# Tuning a nanobody against a bacterial amino acid transport protein

The target was an ABC-type amino acid transport/signal transduction system protein from Pseudomonadota, or possibly one domain of it, and the binder was a 122-residue nanobody. All structures and binding outcomes here were computed, and none came from an assay.

Target sequence: MISSLGKNAEREKVIDFSRAYAPFFLGVFGPKGAELKDAAALSGKSIGVTRGAVEDMVLTSVAPQAAQIKRYEDNNTTLSAYLSGQVQYVATGNLVVAAISRQNADKAPVPSFMLKDSPCFIGLKKNEPALKAKVDTLIEQGIKDGTLNGLSEKWLKAPLPASLGA

Starting nanobody: EVQLVESGGGLVQPGRSLTLSCAASGFTIIGKTLGWYRQAPGKQRELVAAILDRYTRYADSVKGRFTISRDNAKNSIYLQMNSLRPEDTALYYCALQRGYGNILRSSDYAYWGQGTQVTVSS

Modelled complex:
């Protein structure tokens, strides 16, 4: 079975996982050189988020009371608010930022910190160590020869991050 | 195959409580966004509550009365409905997002159960 599955301890009880082959995460993004360390640093800052997005739920749970969370109707409006300076930061997914980077490389926000990590793994049937080794080797080869980076640029519109886990 | 099976609906008097259950199979609920939606006759489906791991969100109309929860060992989510009102009468659905979509947008949920009827009447 191959799918975009998040890895965690509960999932490891019922299936095995390959090494990571693509990152996906929700995070706080903003100006280069003004990266925030964590959610507490949002105190006194304005941050845009799309109303009803998962990042809205997570951000609302972790942000300090003094953070000014501004909610917008969709991702385009949220990103426009950041680009126009209505908010200092934006909470969104890395894939949404990748779309901006293709259109507005100079103004594209950079990650400050992660709200929720969900790297992509291939799910494998339990107790198939030969298959897991073969799949991990194919992923490793694809990383080394640039195949996965090419797919990431084509479909995710961003380079494969150097921090892609093992 | 992904399946969501709701249960626990019924006829209750105003002010009473019900607990809805949604048993998930074919996937793990860990790391997934699931929601309870409801649809009253002649109305569109609306979000009641959503859950992603420990994070929850509620419709304003149910805050303080309803609680969404999960049991990872049973691969199930629940909706505790207290202080029920006649306007809570609806068919209640359990739904799963494929990825990180908008919890308020029903089109962002890829899988739906068949629903369980809740009727609040004197």
């Amino acid at each position: 079975m191959i799918s975009s599955l998040g890895k965690n301890a509960e999932r490891e009880k019922v299936i095995d996982f390959s090494r990571a082959y693509a990152p996906f995460f929700l995070g706080v993004f903003g100006p280069k050189g003004a990266e925030l360390k964590d959610a507490a640093a949002l105190s006194g800052k304005s941050i845009g988020v799309t109303r009803g997005a998962v990042e809205d739920m997570v951000l609302t749970s972790v942000a300090p009371q003094a953070a000014q969370i501004k909610r917008y109707e969709d991702n385009n409006t949220t990103l426009s608010a950041y680009l126009s300076g209505q908010v200092q930061y934006v909470a969104t997914g890395n894939l949404v930022v990748a779309a901006i980077s293709r259109q507005n490389a100079d103004k594209a926000p950079v990650p400050s910190f992660m709200l929720k990590d969900s790297p992509c793994f291939i799910g494998l049937k339990k107790n198939e160590p030969a298959l897991k080794a073969k799949v991990d080797t194919l992923i490793e080869q694809g990383i080394k020869d640039g195949t996965l980076n090419g797919l990431s640029e084509k479909w995710l519109k961003a380079p494969l991050p150097a921090s892609l886990g093992a | 195959e992904v399946q969501l099976v709701e249960s626990g609906g019924g006829l209750v008097q105003p002010g009473r409580s019900l607990t809805l259950s949604c048993a998930a199979s074919g996937f793990t609920i860990i790391g997934k966004t699931l929601g309870w939606y409801r649809q009253a006759p002649g109305k569109q489906r609306e979000l009641v509550a959503a859950i992603l791991d420990r994070y929850t969100r509620y419709a304003d109309s149910v805050k303080g009365r309803f609680t969404i929860s999960r049991d990872n060992a049973k691969n199930s989510i629940y909706l505790q409905m207290n202080s029920l009102r006649p306007e809570d009468t609806a068919l209640y659905y359990c739904a799963l997002q494929r990825g990180y979509g908008n919890i308020l947008r029903s089109s962002d949920y890829a899988y739906w159960g068949q629903g369980t009827q809740v009727t609040v009447s004197s």

The site centred on the target's Arg51, Gly52 and Ala53, a loop leading into a helix that carried Val54, Asp56, Met57, Val58 and Ser61. Nearby, Phe24, Leu26 and Lys116 offered a largely hydrophobic surface with a positive charge. The starting nanobody met these regions with two of its binding loops, CDR2 and CDR3, while CDR1 lay by the target's Glu10 and Arg11. Numbering runs sequentially along each chain and follows no antibody scheme.

## CDR3 along the target's loop and helix

The first mutation was Ile103Thr in CDR3. The isoleucine lay against the target's Gly52 and Met57, and its backbone formed a hydrogen bond with that of Gly52. The variant was predicted to associate far less readily than the starting design, so isoleucine stayed. No reliable binding pose emerged. Threonine is smaller and more polar, which suggests that this spot needed hydrophobic bulk as well as a backbone bond.

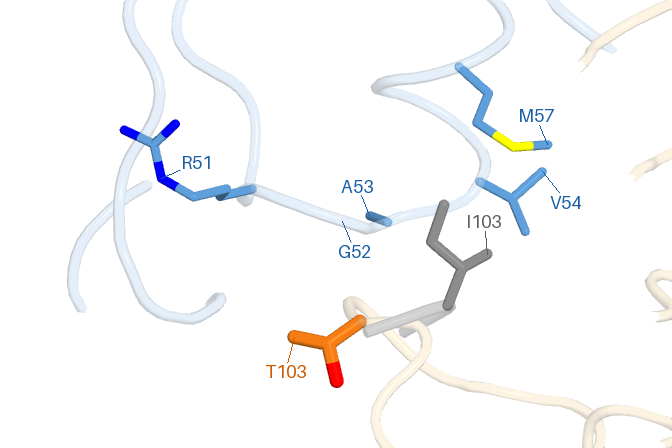
Ile103Thr overlaid on the earlier pose near target Gly52 and Met57, with the old side chain gray, the new one orange and target residues blue. Throughout, dashed lines are the polar contacts of just the one model drawn; the text goes by what most predictions agree on, which may be fewer bonds.

Gly101Lys put a long, charged side chain on a CDR3 residue that only grazed the target's Gly52 and Val54. Predicted binding went up, making this the best design so far. The lysine merely brushed the same residues and Ala53, and the binder's Leu52 lost its packing against Val54, so the contacts did not explain the gain.

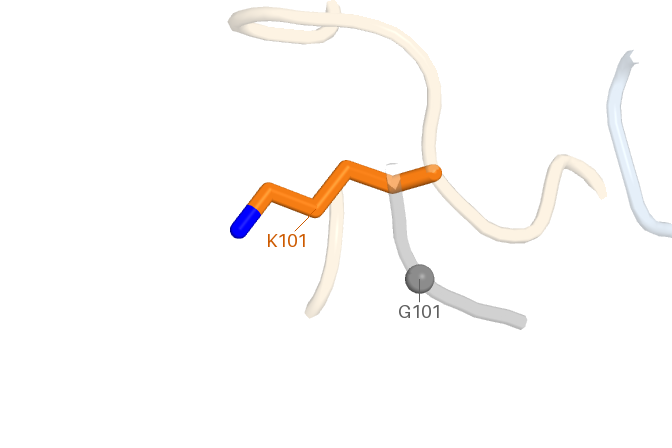
Gly101Lys in CDR3, with no target residue close enough to be drawn.

Next door, Tyr100Met replaced a ring that rested on the target's Leu26, Val54, Lys116 and Ser118. Modelled binding was diminished, and tyrosine was retained. Methionine reached the target's Phe24 and kept the other contacts except Ser118. A flexible chain probably covered this surface less well than a broad, rigid ring.

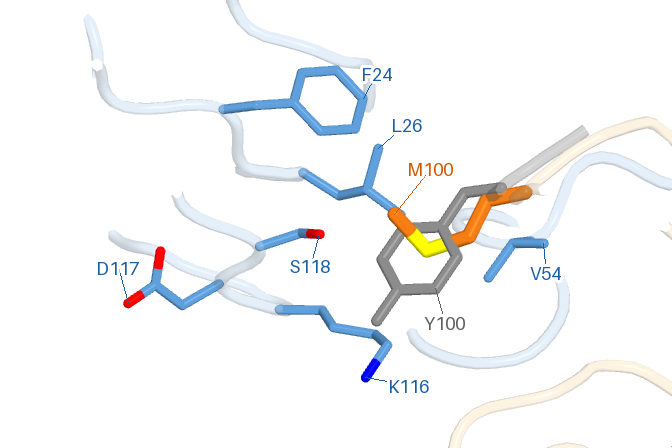
Tyr100Met among target Phe24, Leu26, Val54, Lys116 and Ser118.

## The CDR1 edge and the contact at target Gly52

In CDR1, Lys32Asn removed a positive charge from a residue in faint contact with the target's Asn8 and Arg11. The mutation was computed to be roughly affinity-neutral and was not kept. Asparagine still skimmed Arg11, so any repulsion between the lysine and that arginine apparently mattered little.

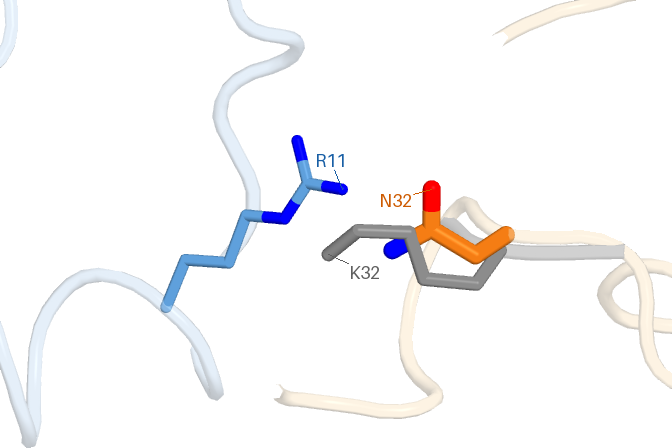
Lys32Asn beside target Arg11, with the old binder overlaid on the new pose.

Ile103Leu moved the branch point of the side chain lying against the target's Gly52 and Met57. This variant was predicted to associate more readily and became the best design so far. Leucine preserved those contacts and the backbone hydrogen bond while adding packing against the target's Ala53 and Val54, although the binder's Leu52 lost its contact with Met57. Leucine's shape may have suited the junction of loop and helix better, at no cost in hydrophobic bulk.

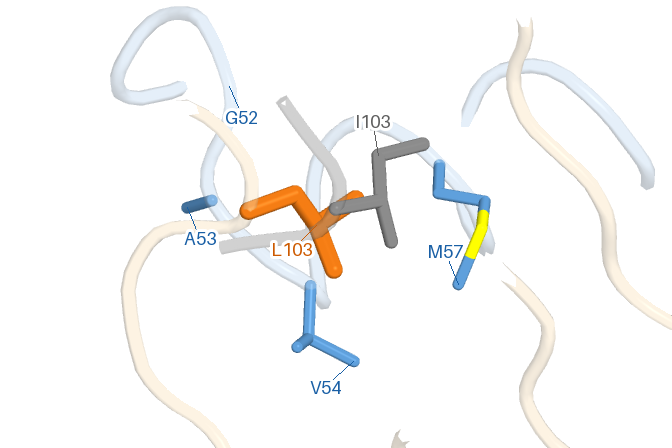
Ile103Leu with target Gly52, Ala53, Val54 and Met57.

## Charges and rings in CDR2 and CDR3

Asp53Glu lengthened the CDR2 side chain that formed a salt bridge with the target's Lys116. With this mutation, binding was expected to fall sharply, and aspartate stayed. The variant could not be placed on the target with confidence. Since the charge was unchanged, the likely problem was geometry: an extra methylene group may have pushed the carboxylate out of position.

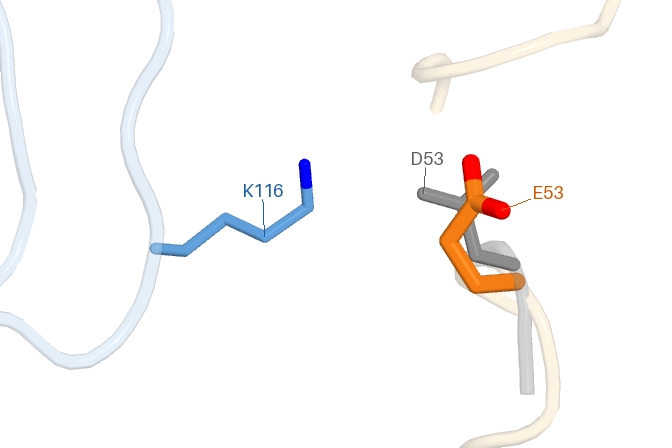
Asp53Glu overlaid on the earlier pose beside target Lys116.

Also in CDR2, Tyr55Phe removed the hydroxyl from a ring lying on the target helix at Met57, Val58 and Ser61. Predicted binding was essentially unaffected, and the design kept its tyrosine. Phenylalanine touched the same residues, and elsewhere the binder's Thr28 gained a contact with the target's Asn8. The hydroxyl appeared to be dispensable.

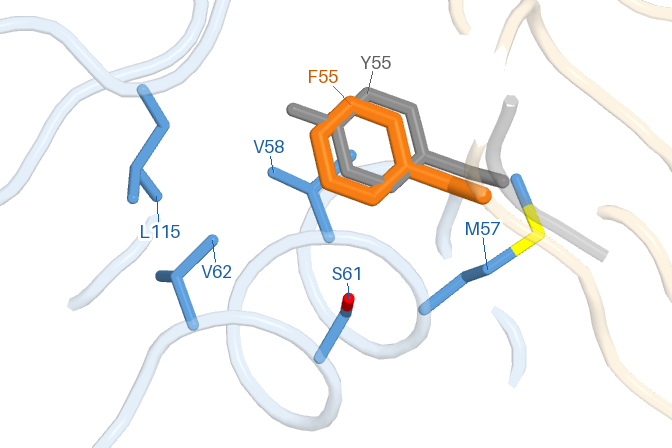
Tyr55Phe with target Met57, Val58, Ser61, Val62 and Leu115.

Tyr100Glu put an acid in place of the CDR3 ring, which by now touched the target's Phe24, Leu26, Val54, Lys116 and Ser118 and hydrogen-bonded to Lys116. The mutation was computed to be strongly affinity-reducing and was dropped. No convincing pose was found. Glutamate could in principle pair with that lysine, but losing the ring and bringing a charge onto hydrophobic residues probably cost much more.

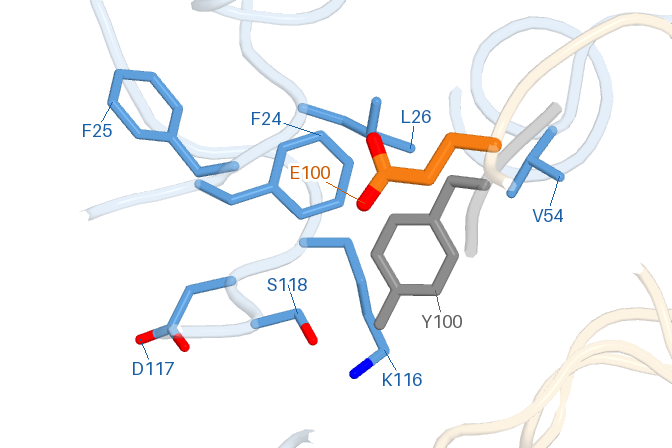
Tyr100Glu overlaid on the earlier pose among target Phe24, Leu26, Val54 and Lys116.

## CDR3 beside target Gly52 and Glu73

Leu104Thr shortened a CDR3 side chain that leaned on the target's Gly52. The variant was predicted to associate far less readily than the best design so far and was set aside. Threonine hardly reached Gly52, and the binder's neighbouring Arg105 lost its hydrogen bond to the backbone of the target's Glu73. Glycine leaves its backbone open for packing, and leucine may have both covered that surface and steadied this stretch of CDR3.

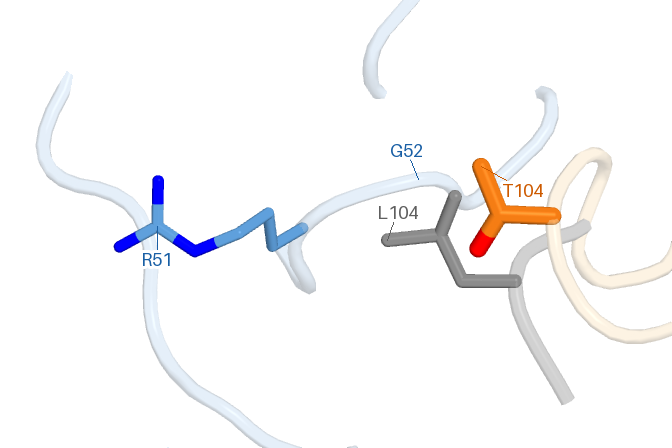
Leu104Thr next to target Arg51 and Gly52.

Arg105Tyr then replaced the arginine that bonded to the backbone of the target's Glu73. Computed binding went down, so arginine remained. Tyrosine made only glancing contact with Glu73, and the nanobody's pose shifted. Arginine's long, flexible hydrogen-bond donor likely reached that backbone in a way the stiff ring could not.

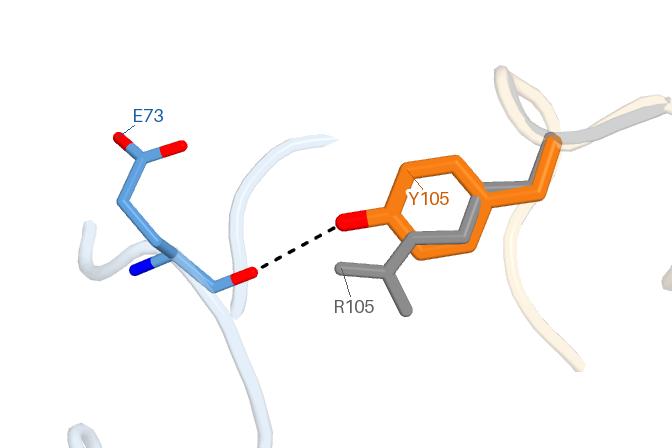
Arg105Tyr near target Glu73, with the old binder overlaid on the new pose.

## Around the target helix

Tyr55Met exchanged the CDR2 ring on the target's Met57, Val58 and Ser61 for a flexible hydrophobic chain. Modelled binding was greatly diminished, and the mutation was discarded. There was no trustworthy pose to inspect. Given that phenylalanine had been tolerated, the helix seemed to need a flat aromatic face, with hydrophobicity alone falling short.

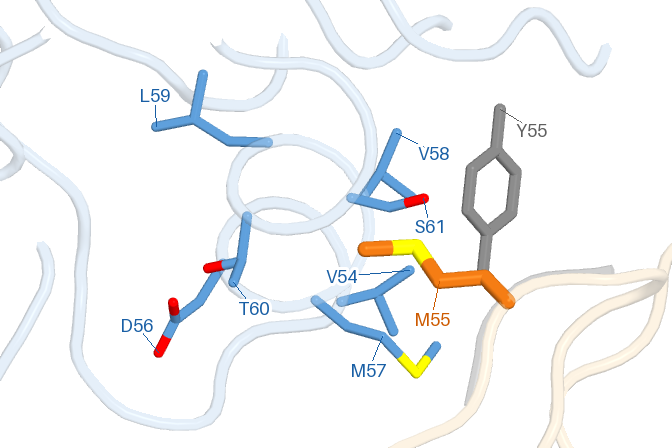
Tyr55Met overlaid on the earlier pose along target Met57, Val58 and Ser61.

Thr33Ile made a CDR1 residue larger and more hydrophobic where it just brushed the target's Val54. It was predicted to be affinity-reducing, and threonine stayed. Isoleucine's contact was equally marginal. The binder's Leu52 regained its packing against Val54, but Lys101 lost a backbone hydrogen bond it had by then formed with that residue, and Leu103 lost contact with the target's Ala53. The added bulk may have nudged CDR3 out of place.

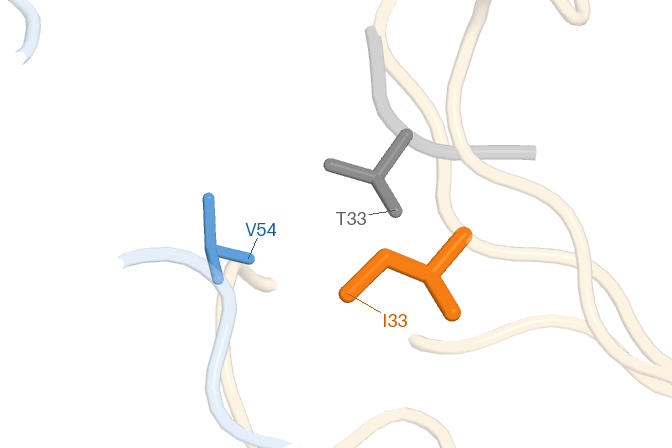
Thr33Ile beside target Val54.

Near the base of CDR3, Gln97Leu replaced another polar residue in slight contact with the target's Val54. The variant was predicted to associate more readily and became the best design so far. Leucine also only grazed Val54, and the binder's Leu103 lost its packing against the target's Ala53 and Val54. These contacts did not account for the improvement, though an effect on the loop's own shape was possible.

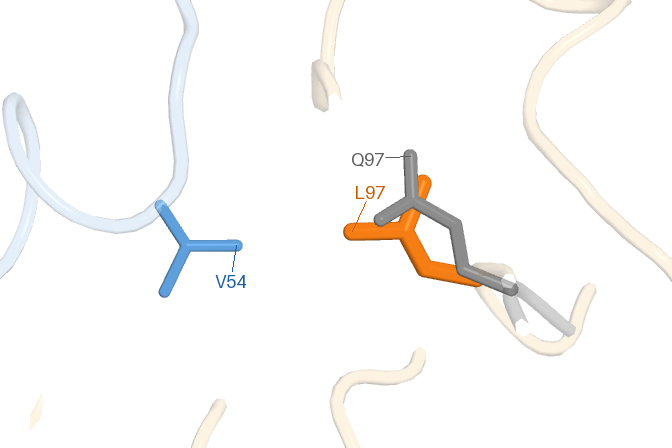
Gln97Leu beside target Val54.

Leu103Asp introduced a charge where leucine sat against the target's Gly52 and Met57 and shared a backbone hydrogen bond with Gly52. Binding was expected to drop steeply, so leucine was kept. The variant had no dependable pose. As with threonine earlier, a small polar side chain seemed a poor partner for Met57, and stripping water from a carboxylate would add to the penalty.

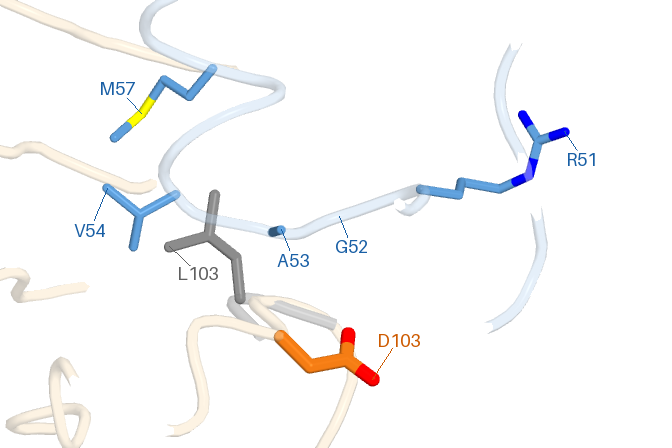
Leu103Asp overlaid on the earlier pose near target Gly52, Ala53, Val54 and Met57.

## Side chains and backbone in CDR3 and CDR1

Lys101Gly restored the starting residue at a position whose backbone was hydrogen-bonded to that of the target's Val54. Predicted binding was about the same, and lysine stayed. Glycine made the same bond, which requires no side chain. Whatever lysine had contributed earlier was no longer evident in a design carrying Leu97 and Leu103.

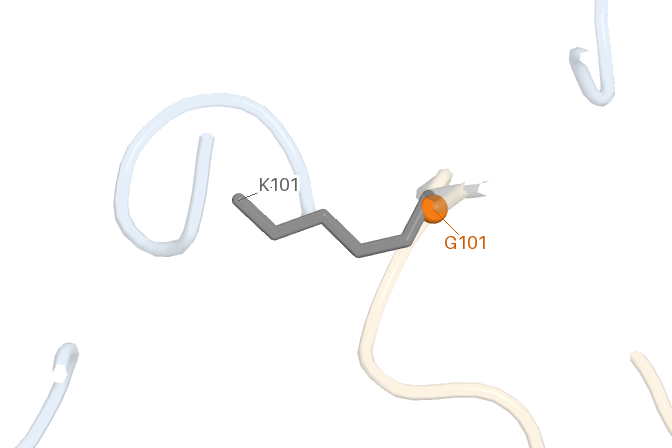
Lys101Gly with the old binder overlaid on the new pose and no target residue near enough to be drawn.

Ile30Ser placed a small polar residue at a CDR1 position that had touched the target's Glu10 and Arg11 at the start but now had no consistent contact. The mutation was computed to be about affinity-neutral and was not carried forward. Serine found no steady partner either, suggesting that this position contributed little to the interface.

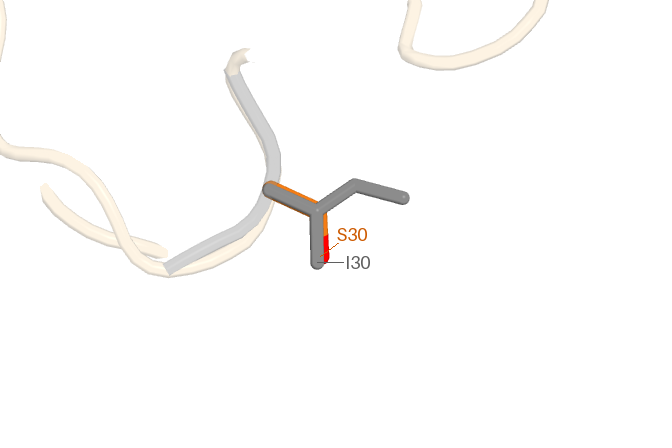
Ile30Ser with the old binder overlaid on the new pose and no target residue within drawing range.

Tyr100Ala cut back to a methyl group the side chain that spanned the target's Phe24, Leu26, Val54, Lys116 and Ser118. The variant was predicted to associate less readily, and tyrosine was retained. Alanine touched only Phe24 and Leu26, so lost coverage was the likely cost. Like methionine, it did less harm than glutamate, consistent with a surface that tolerated a smaller nonpolar group better than an acid.

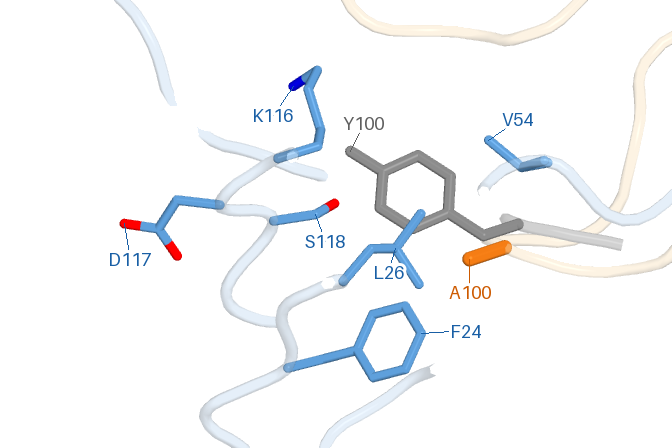
Tyr100Ala among target Phe24, Leu26, Val54, Lys116 and Ser118.

## The interface as a whole

The best design overall carried Gln97Leu, Gly101Lys and Ile103Leu, all in CDR3. It was predicted to bind far better than the starting nanobody, and its interface was modelled with confidence.

Final nanobody: EVQLVESGGGLVQPGRSLTLSCAASGFTIIGKTLGWYRQAPGKQRELVAAILDRYTRYADSVKGRFTISRDNAKNSIYLQMNSLRPEDTALYYCALLRGYKNLLRSSDYAYWGQGTQVTVSS

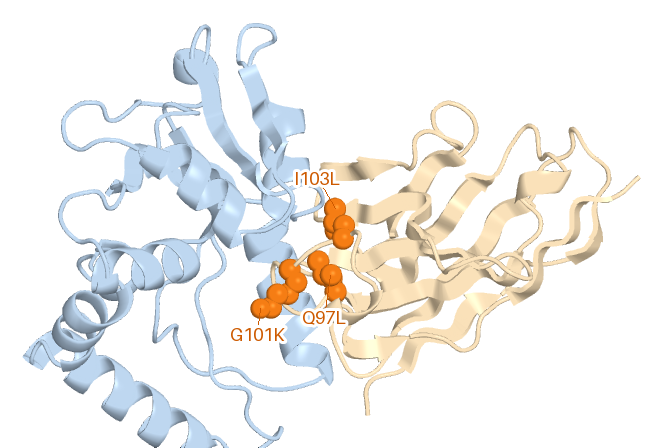
The final complex, with the target pale blue, the binder pale orange and the side chains that differ from the start as orange spheres.

The predictions favored a binder whose CDR3 followed the target's backbone, with hydrogen bonds from Lys101, Asn102, Leu103 and Arg105 to the target's Val54, Arg51, Gly52 and Glu73, respectively. Along that stretch of the binder, they preferred leucine to isoleucine at 103, leucine to threonine at 104 and arginine to tyrosine at 105. Leucine was also favored at 97 despite little direct contact, while the benefit of lysine at 101 depended on the surrounding design.

Around this loop, the predictions favored two aromatic rings on the binder: tyrosine at 100, across the target's Phe24, Leu26 and Lys116, and tyrosine or phenylalanine at 55, on the target helix. The binder's short Asp53 paired with the target's Lys116, and its Arg57 paired with the target's Asp56, although Arg57, like Leu52 and Asn102, was never varied. In CDR1, positions 30 and 32 tolerated the polar replacements tried, whereas 33 did better as threonine than as isoleucine.

The changes to avoid, judging by the largest predicted losses, were small polar residues at binder positions 103 and 104, an acid at 100, loss of the ring at 55 and a longer acid at 53.